Side-chain swaps in a minibinder against a DUF1508 protein

The target was a bacterial DUF1508 domain-containing protein.

Target sequence: MGKFTLFTGRNGQFYWNLKAANGETLCHSEGYTTKQNAKNGIEACKIYSQGANFTFLIGKDSQHYWNLKASNGQIVCQSEGYVSKQGAENGARSCRENAPNAPIVDLS

Starting binder sequence: MKIIEKIDGKKVIFTLDFEKKIYYFNGKRISFSTLQKFVDSIFDPKYDVDVDPIREGKKVTLTIKRTKKKQ

All structures and effects on binding described here were predicted by computation, and none was measured.

The first design combined the binder swaps L35M, D40R, V49A and P53K. Originally, L35 lay against target I47, D40 hydrogen-bonded to target Y48 and S71, and V49 and P53 met target N40 and E43, respectively. The calculation strongly disfavored the combination and found no reliable pose. Replacing a short hydrogen-bonding acid with a long cation may have been costly, although no single swap could be blamed.

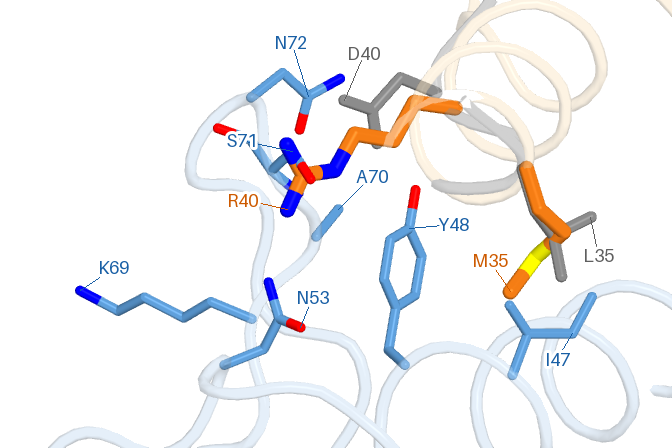
D40R and L35M overlaid on the earlier pose near target I47, Y48 and S71, with old side chains gray, new ones orange and target residues blue. Each close-up shows one of several predicted models, with close polar atoms joined by dashes; some don't hold up in repeat predictions, and the text doesn't count them.

F18K and D40I replaced a loop ring that touched target I47 and Q50, along with the same aspartate. This design ranked far below the parent sequence, the best design so far. It could not be placed with confidence, plausibly because isoleucine cannot make the aspartate's side-chain hydrogen bonds and lysine covers a nonpolar surface poorly.

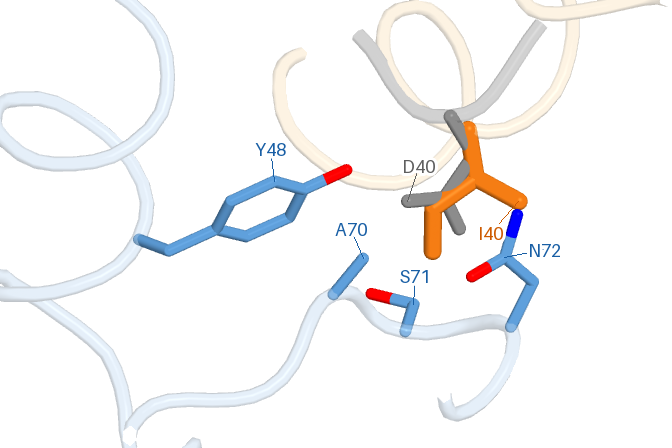
D40I overlaid on the earlier pose beside target Y48 and S71.

R55K altered a third-strand arginine that formed a salt bridge with target E43 but lay near the like-charged target K46. The ranking hardly moved, and the swap was not kept. The lysine hydrogen-bonded to target N101, suggesting that the salt bridge was replaceable.

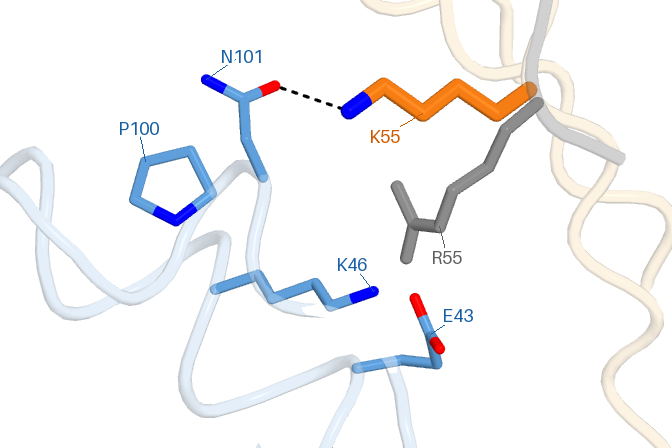
R55K among target E43, K46 and N101.

In the binder's second helix, Q36I changed a glutamine resting on target Y48. The calculation favored this design, which became the parent sequence. Isoleucine kept the contact, probably offering the ring a better nonpolar partner. Binder V39, I42 and F43 gained packing against target A44, N40 and Y48, respectively, while F43 and V49 stopped packing against target N40.

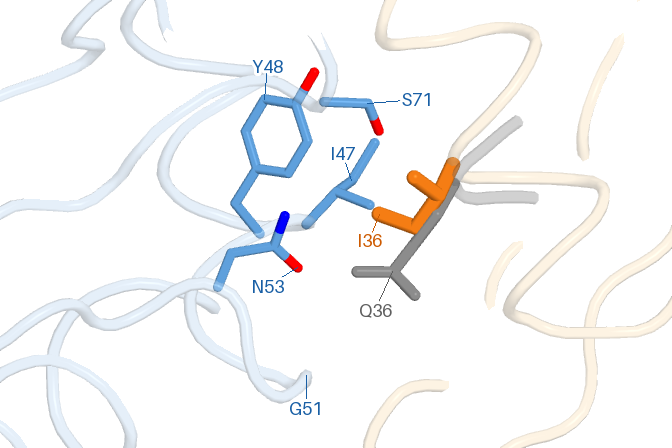
Q36I beside target I47 and Y48.

The next design carried I36L, V49P, V51I and R55Y. In the parent sequence, I36 touched target Y48, both valines made backbone hydrogen bonds to target N40, and R55 bonded to target P100 and N101. The design ranked much lower. Although L36 and P49 preserved their contacts and Y55 bonded to target E43 and K46, position 51 lost its bond to target N40, and the recently gained packing of V39 and I42 disappeared. The helix and strand may have seated less well together.

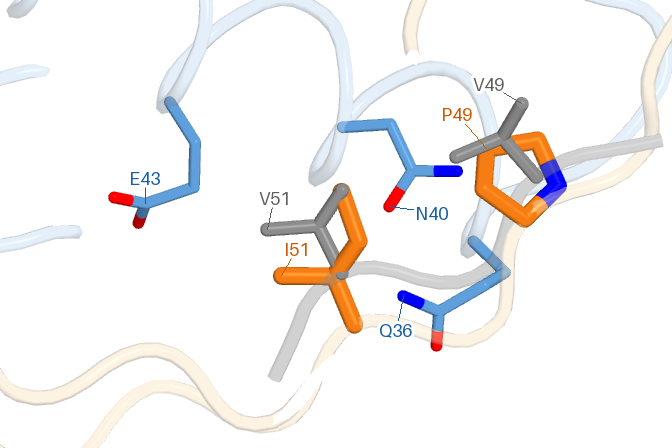
V51I and V49P opposite target Q36, N40 and E43.

D50N neutralized a strand residue that only grazed target Q36 and N40. It was neither favored nor disfavored, and was set aside. The asparagine settled against target Q36, apparently to little effect.

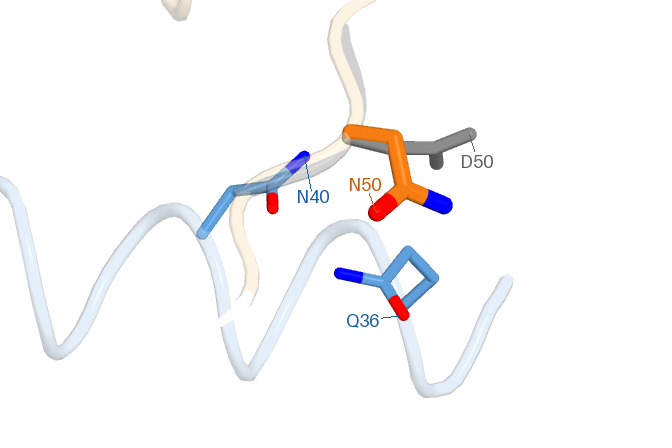
D50N near target Q36 and N40.

F32Q and R55E replaced a helix ring lying across target I47, Q50 and G51 and the arginine near target K46. The design ranked level with the parent sequence, which stayed in place. Binder Q32 and K21 hydrogen-bonded to target Q50, and E55 formed a salt bridge with target K46. These polar gains may merely have offset the contacts given up.

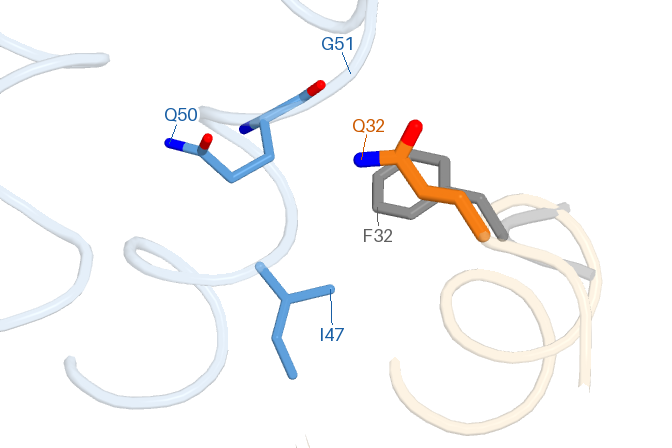
F32Q beside target I47, Q50 and G51.

F43H was paired with L62F. Binder F43 nestled among target A44, Y48, A70, Q74 and V76, whereas L62 only brushed target E43 and I47. The pair was heavily disfavored. Histidine retained only the contact with target A44, and binder D40 lost part of its hold on target S71. The smaller, more polar ring probably filled this largely nonpolar pocket poorly, though L62F may have contributed.

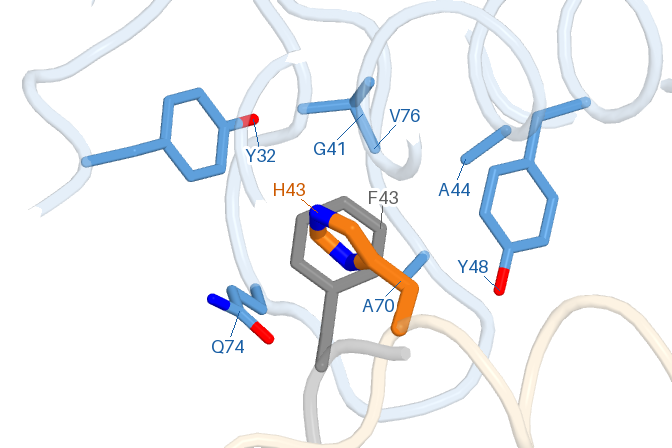
F43H among target A44, Y48, A70, Q74 and V76.

V51I and R55Y were then tried as a pair, replacing the valine against target N40 and E43 and the arginine bonded to target P100 and N101. The ranking was essentially unchanged, and neither was retained. I51 packed much as valine had, and Y55 hydrogen-bonded to target E43 and K46. This tolerance implicated I36L, V49P or both in the earlier fall.

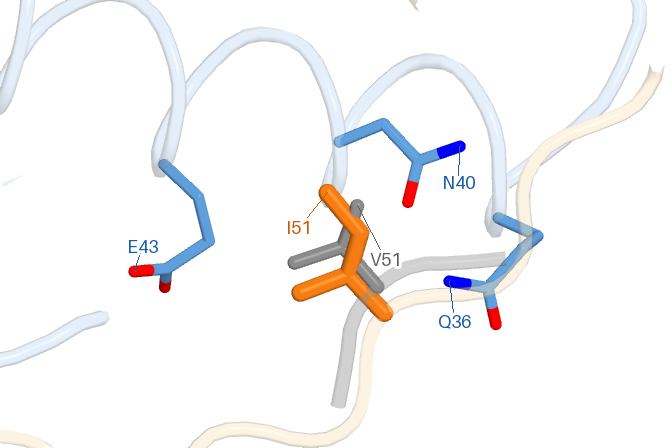
V51I against target Q36, N40 and E43.

V49S and V51I changed both valines whose backbones bonded to target N40. This design ranked lower than the parent sequence. Serine kept its bond, but I51 made none, and binder F43 lost its contacts with target N72 and Q74. Valine at 49 may help to position the neighboring segments.

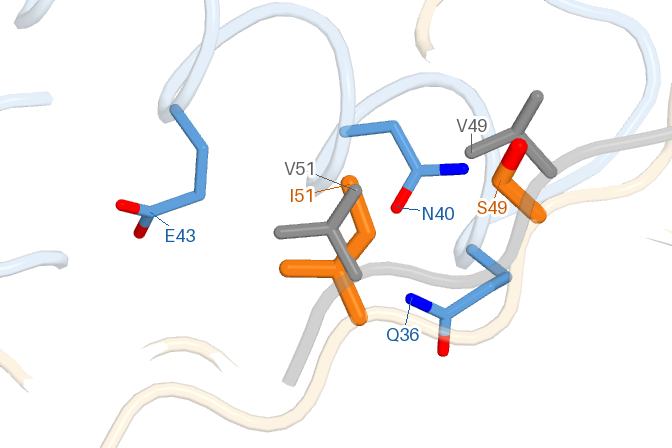
V51I and V49S facing target Q36, N40 and E43.

Another design combined I36L, V39A, D44S and V49N. Binder I36 and V39 had shared target Y48, with V39 also reaching target A44 and I47, while D44 skimmed target N72 and V49 bonded to target N40. The calculation disfavored the set. Alanine fell short of target A44, and binder F43 lost its backbone bonds, so a looser fit of the helix was one possible cause.

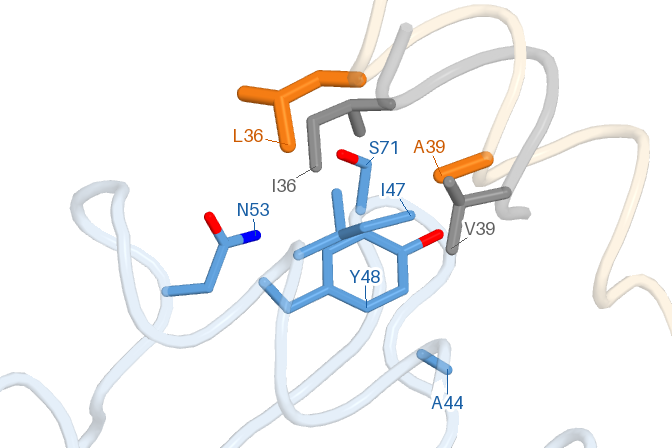
V39A and I36L near target A44, I47 and Y48.

F32L and P45S replaced the ring over target I47, Q50 and G51 and a loop proline at the fringe of target Q74. The design ranked higher, and both swaps entered the parent sequence. L32 touched only target Q50, S45 had no lasting target contact, and binder R55 no longer sat close to target K46. Reduced repulsion may have helped, but the contacts did not clearly explain the gain.

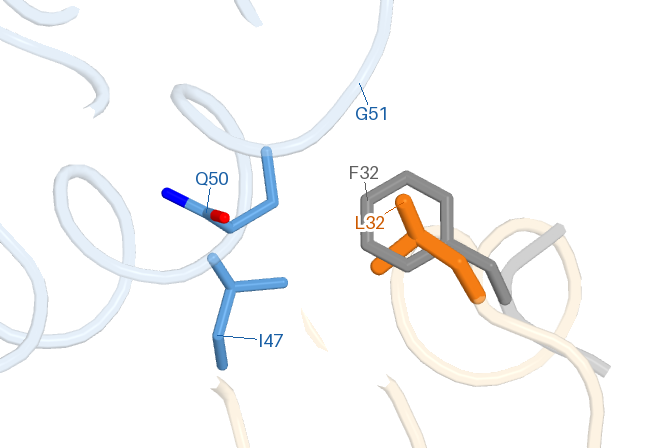
F32L next to target I47, Q50 and G51.

L35W, F43K, R55D and L62M came next. L35 had rested on target I47, F43 had filled its pocket, R55 had bonded to target P100 and N101, and L62 had scarcely reached the target. The design ranked far lower, with no dependable pose. Burying a lysine charge in the pocket was a likely penalty, and tryptophan may have crowded the interface.

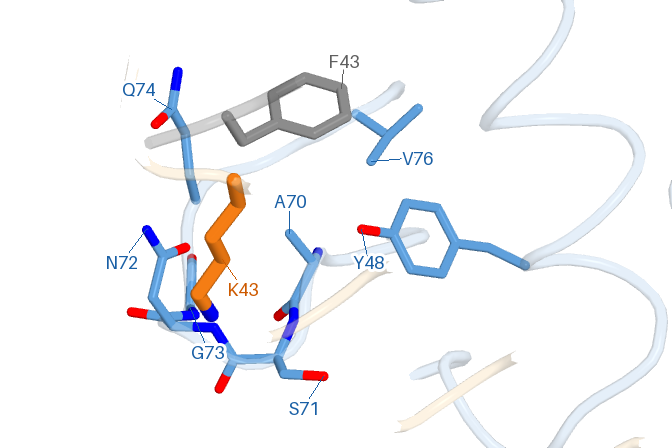
F43K overlaid on the earlier pose near target Y48, A70 and V76.

L16G, F18R, F43V and V49I altered two residues covering target I47, the pocket phenylalanine and the valine bonded to target N40. The calculation disfavored this design by a wide margin. No convincing complex emerged, perhaps because so much nonpolar surface was removed at once.

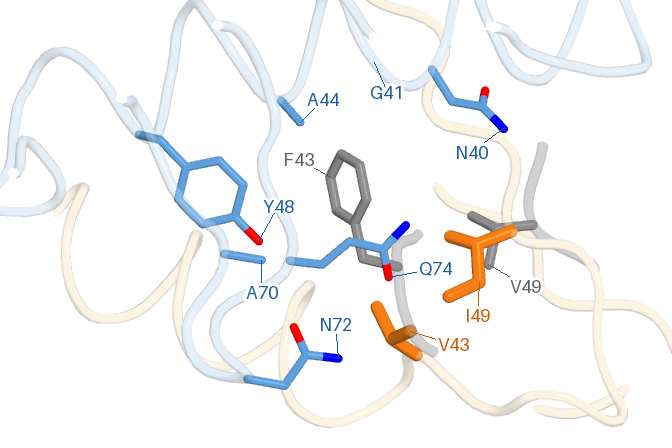
F43V and V49I overlaid on the earlier pose near target N40, A44 and Y48.

I36E changed only the isoleucine against target Y48. It ranked lower. Glutamate still touched the ring and added a hydrogen bond to target N53, but binder F43 lost contact with target A70 and N72. Together with Q36I, this suggested that isoleucine's nonpolar bulk suited the site better than a polar group.

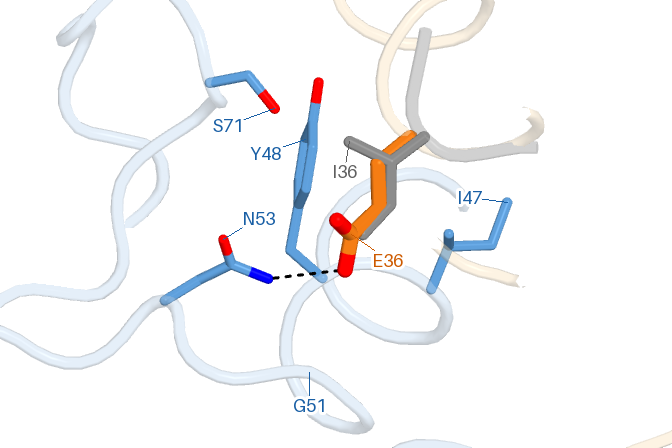
I36E beside target Y48 and N53.

I4L, Y23W, D50N and R55Y were introduced together. I4 had no regular target contact, Y23 grazed target Q50, D50 grazed target Q36 and N40, and R55 bonded to target P100 and N101. Favored by the calculation, this design became the parent sequence. W23 packed against target Q50, and Y55 lay against and hydrogen-bonded to target E43 and K46, while L4 and N50 added no contacts. Binder K21 and K58 also engaged target Q50 and N101, respectively. Since D50N and R55Y had appeared in neutral designs, the larger ring at 23 was a plausible contributor, but it was never isolated.

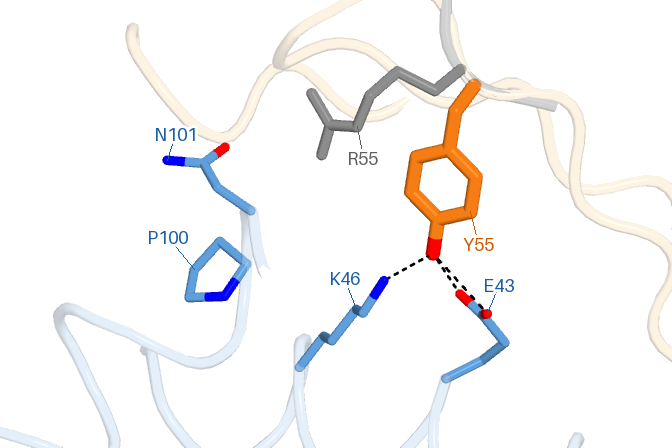
R55Y among target E43, K46, P100 and N101.

K58D reversed the charge of the loop residue resting on target N101. The design ranked about the same and was not adopted. Aspartate hardly reached target N101, and binder Y55 stopped packing against target K46, so both contacts appeared dispensable.

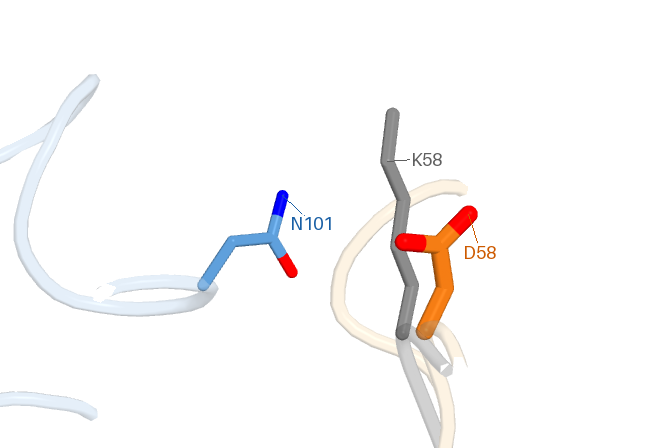
K58D near target N101.

L35A and Y55R replaced the leucine on target I47 and the tyrosine spanning target E43 and K46. The pair ranked far below the parent sequence. Alanine lost touch with the target, and arginine met target N101 while bringing positive charge back beside target K46. Because arginine had been tolerated earlier, the lost leucine packing was the likelier main cause.

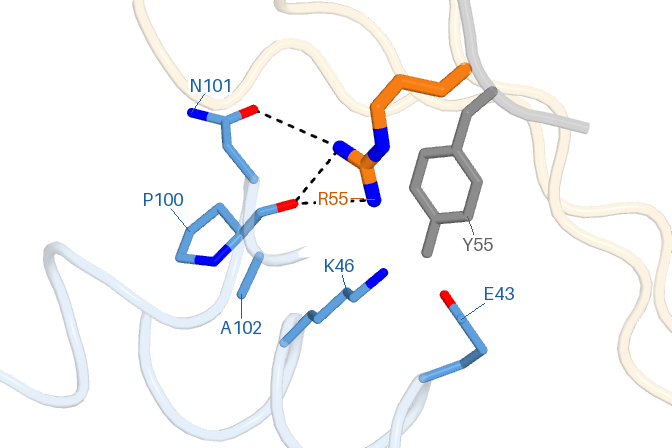
Y55R near target E43, K46 and N101.

The best design overall carried I4L, Y23W, F32L, Q36I, P45S, D50N and R55Y. It ranked far higher than the starting design, and its interface was predicted with confidence.

Final binder sequence: MKILEKIDGKKVIFTLDFEKKIWYFNGKRISLSTLIKFVDSIFDSKYDVNVDPIYEGKKVTLTIKRTKKKQ

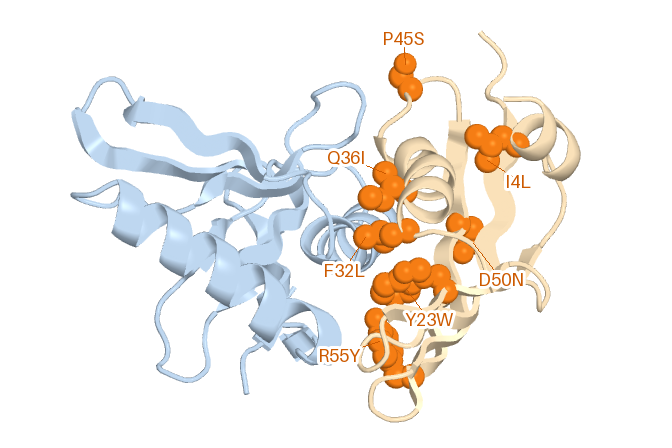
The final complex, with the target pale blue, the binder pale orange and side chains that differ from the start as orange spheres.

Taken together, the predictions favored a nonpolar binder face over target A44, I47 and Y48: L16, F18 and L35 around target I47, I36 and V39 against target Y48, and F43 in the pocket extending to target A70 and V76. Beside this face, they favored keeping binder D40 to hydrogen-bond with target Y48 and S71, and V49 in the strand whose backbone met target N40. Binder W23 and Y55 added aromatic contacts at the edge, although positions 32, 50, 55 and 58 accepted varied chemistry. The changes to avoid were a charge at binder position 36 and, on the evidence of combined swaps only, shrinking the central nonpolar residues, making position 43 polar, or replacing D40 or V49. An extra hydrogen bond or salt bridge was not in itself enough to improve predicted binding.